# Sidechain by sidechain: a nanobody against a Bacillus DUF1934 protein

The target is a DUF1934 domain-containing protein from Bacillus.

Target sequence: MMKNGVPVQIHVHNVIQQGDDQNVIEFWTTGYYSTKDGATYIQYEEEHDFGHVKSLLKWTENELYIMRSGAVKMRQRFIEQQQTISNYETQYGTFRLATLTKSLGISTNQTDNRGTLKVHYDLNIGEEKHVHTLTIEYKEEQS

Starting nanobody, numbered sequentially rather than by an antibody scheme: QVQLVESGGGLVQPGRSLRLSCAASGYNISGGHNAWYRQAPGKQRELVASIDYQILKLYADSVKGRFTISRDNGKNTVYLQMNSLKPEDTAVYYCNVKGGKYWGQGTQVTVSS

The two are predicted to dock like this:
Amino acid sequence: MMKNGVPVQIHVHNVIQQGDDQNVIEFWTTGYYSTKDGATYIQYEEEHDFGHVKSLLKWTENELYIMRSGAVKMRQRFIEQQQTISNYETQYGTFRLATLTKSLGISTNQTDNRGTLKVHYDLNIGEEKHVHTLTIEYKEEQS
Amino acid sequence: QVQLVESGGGLVQPGRSLRLSCAASGYNISGGHNAWYRQAPGKQRELVASIDYQILKLYADSVKGRFTISRDNGKNTVYLQMNSLKPEDTAVYYCNVKGGKYWGQGTQVTVSS
């Protein structure tokens, strides 16, 4: 919970491909932006029918973490061209995720407190493969 | 008021396929958690498949590789494609939404020669 950061507007867009099926998750929200010890942080919250989810994104030049807590719990690490392992806790149980990061693009403007994160990755759960194209944009709130 | 109507059950021979549908009204299934459960006579209800708010699909070990959960947001409907059916798949199948709050009445699947 980071109420000391700069208020930002956040746009989340995620295209998810599984076999022949394609789904798009897209929303706008508000949250907080901050920097500490060479890392950048974005925090936001989501209210869903199944419960409240807090999301914290942390990145450096070469690495991104997406951490979620509340109604679900996840800590997903993205490193370009590498596979990482994480656990995903849900009301249905805890599942092991294998994330293969194909590309990780970070474009920021610190003068204007804005930026774009683009992550293209494969997510495997058992034998099920999901291909994600995730774009997150943030921009300092006006007024 | 939320209504869930399951359909697509029936009597089939082993090795055959069925597709179950769960049509929802009064509740938008997109962006949430959706699941199929089943209950055989004399047994506890068990999770068969789920799709979460991040579109992650999860399956019970007994059905992996044979069953596929999907949803059509335009029709507000959740599906369960059941291939290579076995007598052990005989059960009443229930659709579930909103974290377990809403349940359908169930549809019977019977796999028998």

Every structure and outcome here is a computed prediction, with no measured affinity behind it.

## 1. What does Asp52Ser do in the binder's CDR2?

Result: Asp52Ser is predicted to be strongly deleterious. In the parent, Asp52 rests against the target's Tyr88 and hydrogen-bonds to it, while the mutant has no reliable docked pose. Serine is shorter and uncharged, so it may be unable to replace that bond. The starting design remains the parent.

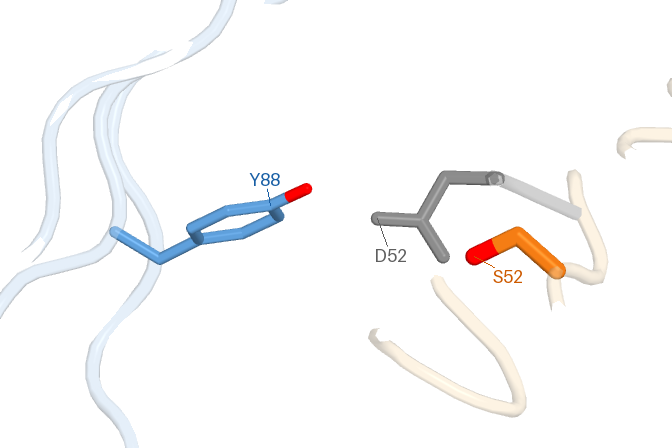
Asp52Ser beside target Tyr88, with the old side chain in gray, the new one in orange and the target in blue. Dashes in these pictures mark polar contacts in a single prediction; the text follows the consensus of the predictions, so the two can differ.

## 2. How does His33Tyr fare in CDR1?

Result: This mutant underperforms in silico and is set aside. His33 sits against the target's loop residues Phe50, Gln91 and Tyr92, but with tyrosine the complex cannot be modelled with confidence. An aromatic neighborhood might seem to invite another large ring, yet there may be too little room for one.

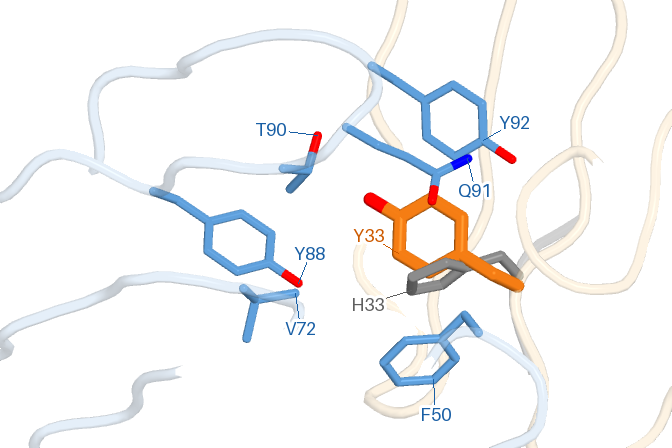
His33Tyr among target residues including Phe50, Gln91 and Tyr92.

## 3. What happens with Tyr27Phe in CDR1?

Result: The replacement is predicted to be neutral, and the parent keeps its tyrosine. Tyr27 touches the target's Asp49 and hydrogen-bonds to it, whereas phenylalanine, lacking the hydroxyl, makes no lasting contact. That bond apparently contributes little.

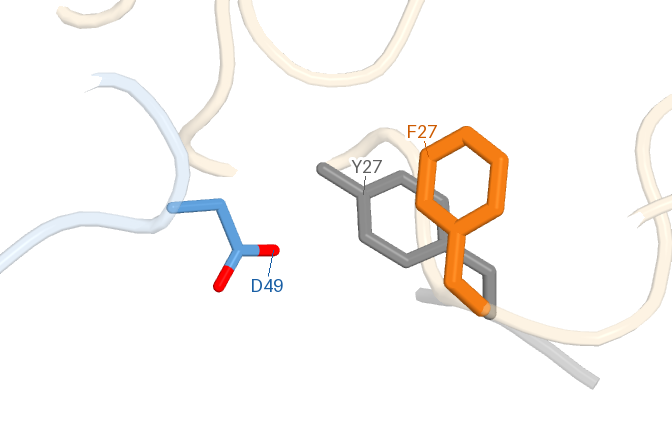
Tyr27Phe near target Asp49.

## 4. How does Ile55Leu play out in CDR2?

Result: The mutant outperforms the starting design in silico and becomes the parent. Ile55 lay across the target's strand residues Ile16, Asn23 and Ile25. Leucine keeps Ile16 and Asn23, and the pose shifts. Binder Tyr53 now covers Ile25 and forms a backbone hydrogen bond with Asn23, while binder Leu56 reaches target Phe95. In exchange, the binder's Ala35, Leu47 and Ser50 leave target Tyr92.

Leucine is the same size as isoleucine but branches farther from the backbone, which may let CDR2 settle more comfortably against the strands.

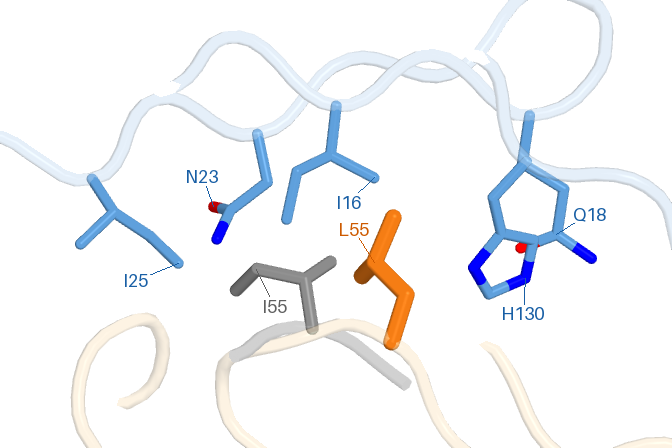
Ile55Leu with target residues including Ile16, Asn23 and Ile25.

## 5. What is the effect of Gln54Arg in CDR2?

Result: Gln54Arg ranks far lower and is dropped. In the parent, Gln54 touches target Ile16 and hydrogen-bonds to Tyr88. Arginine lies instead against the target's Met74 and Arg68, bringing positive charges close together.

The pose moves, restoring some contact with target Tyr92 and the bond from binder Asp52 to Tyr88, but undoing the newly gained contacts of binder Tyr53 and Leu56. Charge repulsion probably adds to the cost of losing the glutamine.

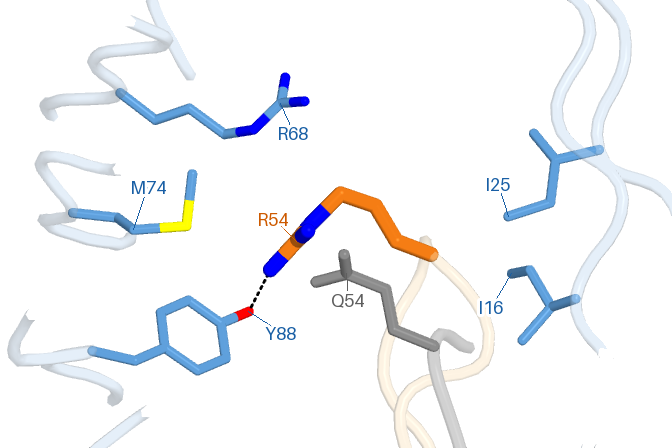
Gln54Arg with target Ile16, Arg68, Met74 and Tyr88.

## 6. What does His33Tyr do alongside Leu55?

Result: On this parent, the CDR1 replacement is predicted to be strongly deleterious. His33 here leans on target Tyr92, and tyrosine again leaves the binder without a dependable pose. The shifted interface seems no more accommodating than the original, so histidine stays.

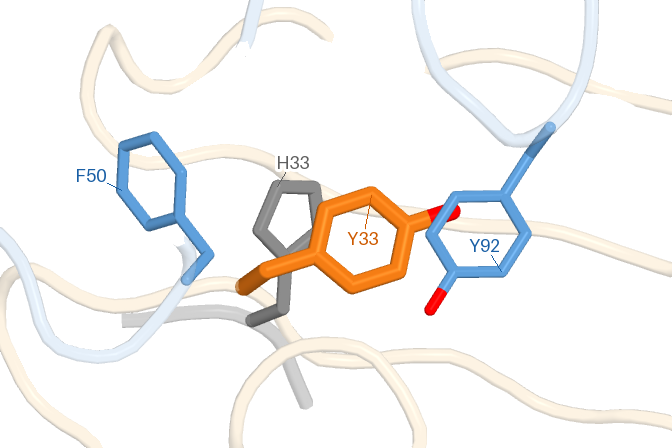
His33Tyr near target Phe50 and Tyr92.

## 7. How do Tyr53His and Leu55Val behave together?

Result: This CDR2 double mutant ranks lower, and neither replacement is kept. Tyr53 touched the target's Ile25, His48 and Phe50, hydrogen-bonded to Arg68 and made a backbone bond with Asn23. Histidine retains only Phe50. The shorter Val55 holds on to target Asn23 but loses Ile16.

As the pose shifts back toward target Tyr92, binder Gln54 and Lys57 lose their hydrogen bonds to Tyr88 and Gln18. A looser grip on the strands may explain the decline, though it cannot be assigned to either replacement alone.

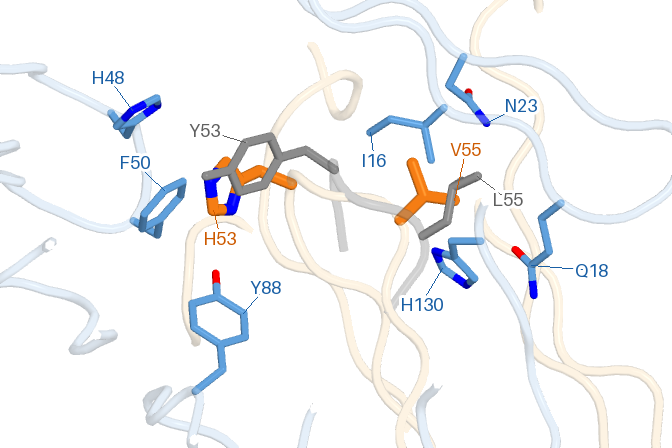
Tyr53His and Leu55Val with target residues including Ile16, Asn23, His48 and Phe50.

## 8. What follows from Lys57Arg in CDR2?

Result: Lys57Arg underperforms in silico, so lysine stays. Both side chains hydrogen-bond to target Gln18, but the salt bridge moves from the target's Glu128 to its Asp21. Elsewhere, binder His33 and Tyr53 gain hydrogen bonds to target Asp49 and His48, while binder Tyr27 slips off Asp49. These exchanges do not clearly explain the lower rank.

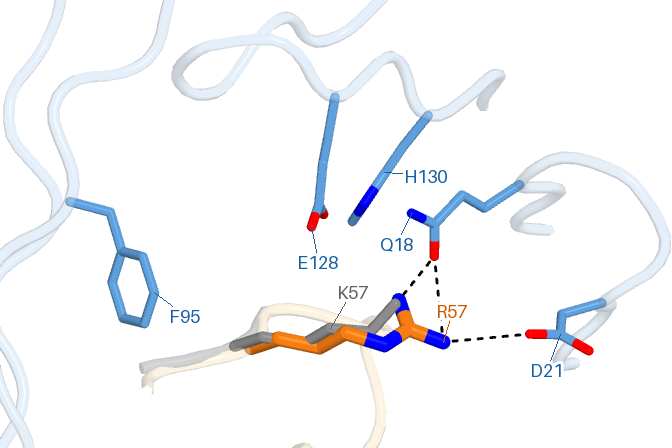
Lys57Arg with target residues including Gln18, Asp21 and Glu128.

## 9. How does His33Leu compare in CDR1?

Result: The replacement is predicted to be deleterious and is not carried forward. Leucine keeps histidine's contact with target Tyr92 and adds Phe50 and Gln91, so lost packing is not the explanation. Taken with the tyrosine mutants, this suggests that the site favors histidine's particular combination of a compact, flat ring and polarity.

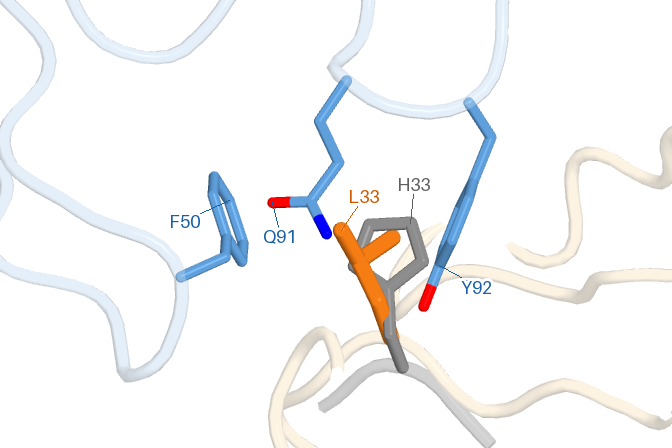
His33Leu against target Phe50, Gln91 and Tyr92.

## 10. What do Gln54Thr and Leu58Phe do as a pair?

Result: Together these CDR2 replacements rank lower, leaving the parent unchanged. The short Thr54 only grazes the target, giving up glutamine's hydrogen bond to Tyr88 and its firm contact with Ile16. Leu58 lay against target Tyr92 and Phe95, while the bulkier phenylalanine meets Tyr88, Phe95 and Ile125.

The pose shifts toward the target's Gln91 and Tyr92, and binder Tyr53 loses Asn23 and Ile25. Either replacement could be responsible.

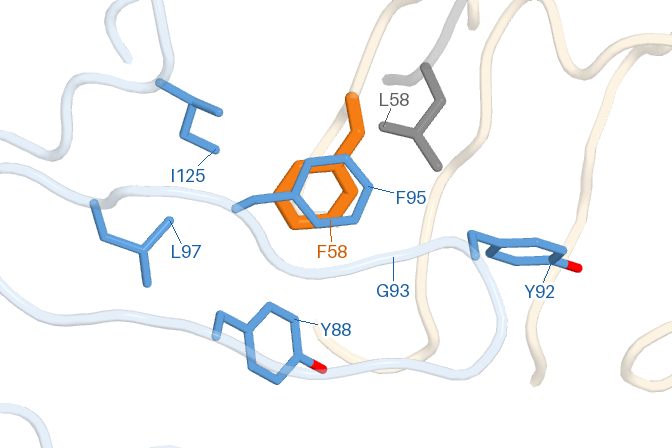
Leu58Phe with target residues including Tyr88, Tyr92, Phe95 and Ile125.

## 11. What comes of Lys98His with Gly99Ala in CDR3?

Result: The pair is predicted to be beneficial, and both join Leu55 in the new parent. His98 touches target Asp49, as lysine did. The larger change is at position 99, where glycine only brushed target Tyr92. Alanine nestles against the target's Asp49 and Phe50 and makes a backbone hydrogen bond with Asp49.

Binder His33 also gains a backbone bond with Asp49 and Leu58 reaches target Gly93, although binder Tyr27 loses its packing against Asp49. Alanine's methyl group may fill a small gap and steady the loop, but this mutant cannot separate its effect from histidine's.

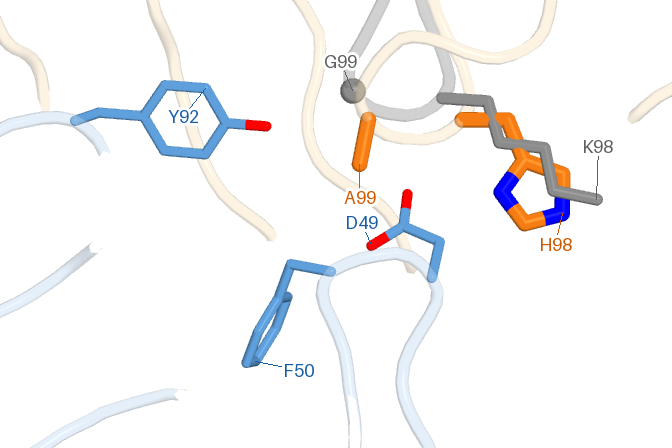
Lys98His and Gly99Ala beside target Asp49, Phe50 and Tyr92.

## 12. How do Leu58Met and Ala99Ser fare together?

Result: This mutant underperforms in silico and is discarded. In CDR2, Leu58 touched the target's Tyr92, Gly93 and Phe95, but the more flexible methionine keeps only Phe95. In CDR3, Ser99 stays on target Phe50 and hydrogen-bonds to Gln91, losing alanine's contacts with Asp49.

Binder His33 also loses its bond to Asp49, and Tyr53 releases target Asn23 and Ile25. New packing on the target's Phe50 and Tyr92 apparently fails to compensate, though each replacement's share is unknown.

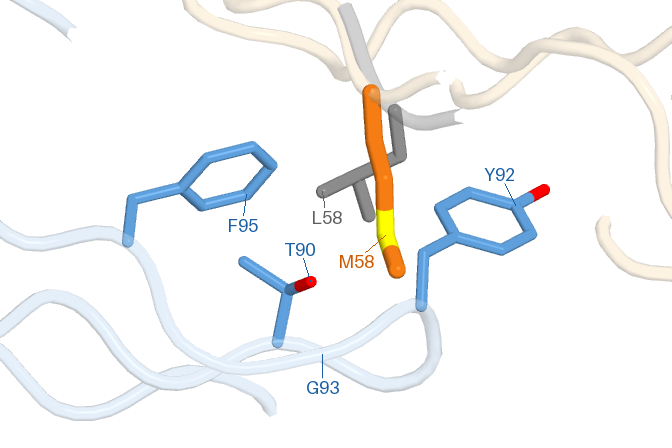
Leu58Met near target Thr90, Tyr92, Gly93 and Phe95.

## 13. What does Tyr53Glu do in CDR2?

Result: Tyr53Glu ranks higher and is carried into the parent. Glutamate preserves tyrosine's backbone bond with target Asn23 and its packing against Ile25 and His48. It gives up Phe50 and the hydrogen bond to Arg68, and forms a hydrogen bond with His48.

Nearby, binder Ser30 and Gln54 gain backbone bonds with target Asn23 and His130, and binder His33 picks up Phe50. Binder Leu58 loses target Gly93, and Ala99 loses its backbone bond with Asp49. A slimmer side chain with a hydrogen-bonding tip may let the loops fit more closely. Although target Arg68 is near, no salt bridge to it is seen.

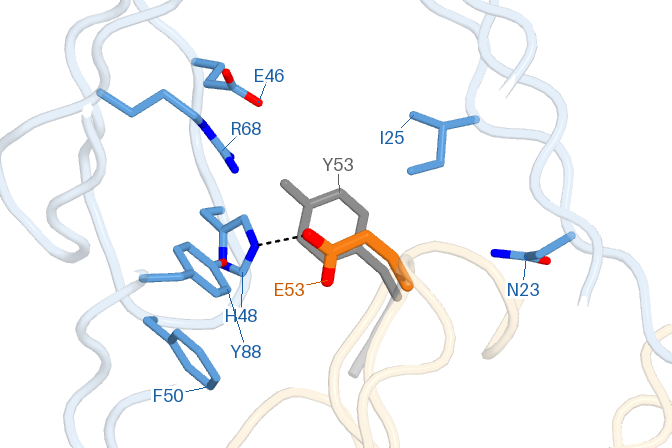
Tyr53Glu with target residues including Asn23, Ile25, His48, Phe50 and Arg68.

## 14. What is the effect of His98Gly in CDR3?

Result: The mutant ranks about level with the parent, which keeps histidine. His98 now both touches and hydrogen-bonds to target Asp49, whereas glycine scarcely reaches it. This side chain therefore looks dispensable, hinting that Ala99 mattered more in the earlier CDR3 pair.

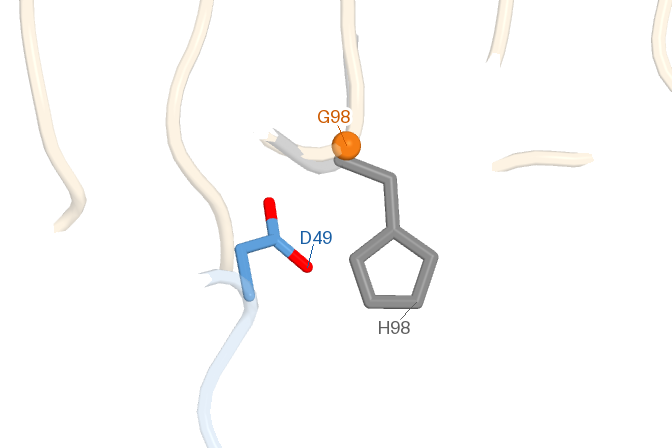
His98Gly near target Asp49.

## 15. How does Ala99Arg play out in CDR3?

Result: The replacement is predicted to be strongly deleterious, and alanine stays. Ala99 is tucked against the target's Asp49, Phe50 and Tyr92, but arginine yields no trustworthy pose. Pairing with Asp49 might look attractive, yet the space is probably too tight for such a long, charged side chain.

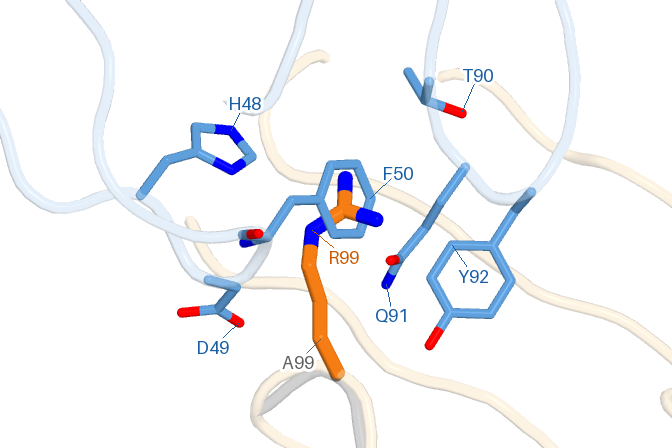
Ala99Arg overlaid on the parent's pose, with target residues including Asp49, Phe50 and Tyr92.

## 16. What happens with Gln54Gly and Leu55Phe together?

Result: This CDR2 pair ranks far lower and is not kept. Gly54 retains the backbone bond with target His130 but loses glutamine's contact with Ile16. Phe55 keeps leucine's contacts with the target's Ile16, Gln22 and Asn23, and spreads to Gln18, Asp21 and His130.

The broader contact does not explain the drop. Glycine may loosen the loop, or phenylalanine may crowd a largely polar patch.

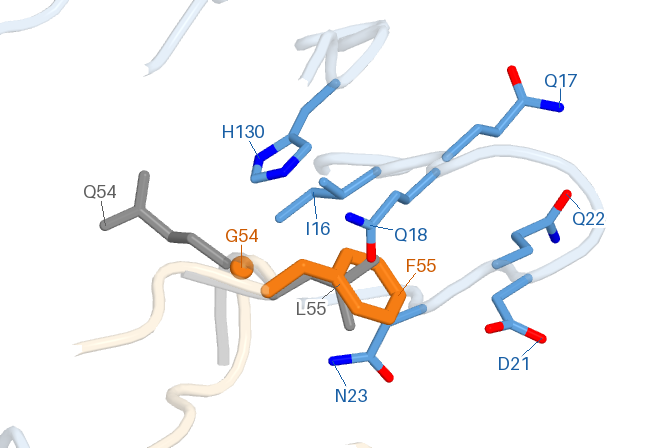
Gln54Gly and Leu55Phe with target residues including Ile16, Gln18, Asp21, Gln22, Asn23 and His130.

## What the predictions favor against this target

The best design carries Tyr53Glu, Ile55Leu, Lys98His and Gly99Ala. It ranks far above the starting nanobody, and its modelled interface is moderately confident.

Final sequence: QVQLVESGGGLVQPGRSLRLSCAASGYNISGGHNAWYRQAPGKQRELVASIDEQLLKLYADSVKGRFTISRDNGKNTVYLQMNSLKPEDTAVYYCNVHAGKYWGQGTQVTVSS

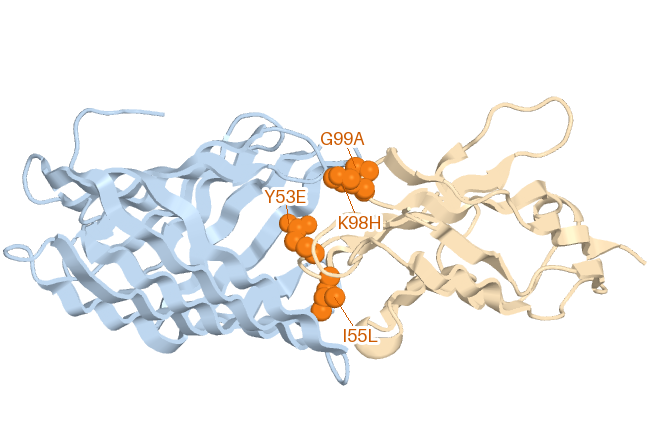
The final complex, with the target in pale blue, the binder in pale orange and the side chains that differ from the start as orange spheres.

CDR2 carries much of the predicted interface, mainly along the target's strands. The predictions favor glutamate at binder position 53 to meet His48, glutamine at 54 against Ile16, and leucine at 55 against Ile16, Gln22 and Asn23. Binder Leu56, never varied, and Leu58 cover the target's hydrophobic patch of Tyr88, Tyr92, Phe95 and Ile125. Lysine is preferred to arginine at 57, where it meets target Gln18 and Glu128. Binder Asp52 looks worth keeping, though it was tested only in the starting pose and is not among the final contacts.

At the target loops bearing Asp49, Phe50 and Tyr92, the predictions favor compact binder residues: histidine at 33 and alanine at 99. The bonds from binder Tyr27 and His98 to Asp49 each appear optional.

The replacements to avoid are tyrosine or leucine at 33, arginine at 99, and arginine at 54, next to the target's Arg68. Other substitutes at 54, 55 and 58 ranked lower only in pairs, so their individual costs remain uncertain. Across these predictions, a side chain's fit is a better guide than how much of the target it touches.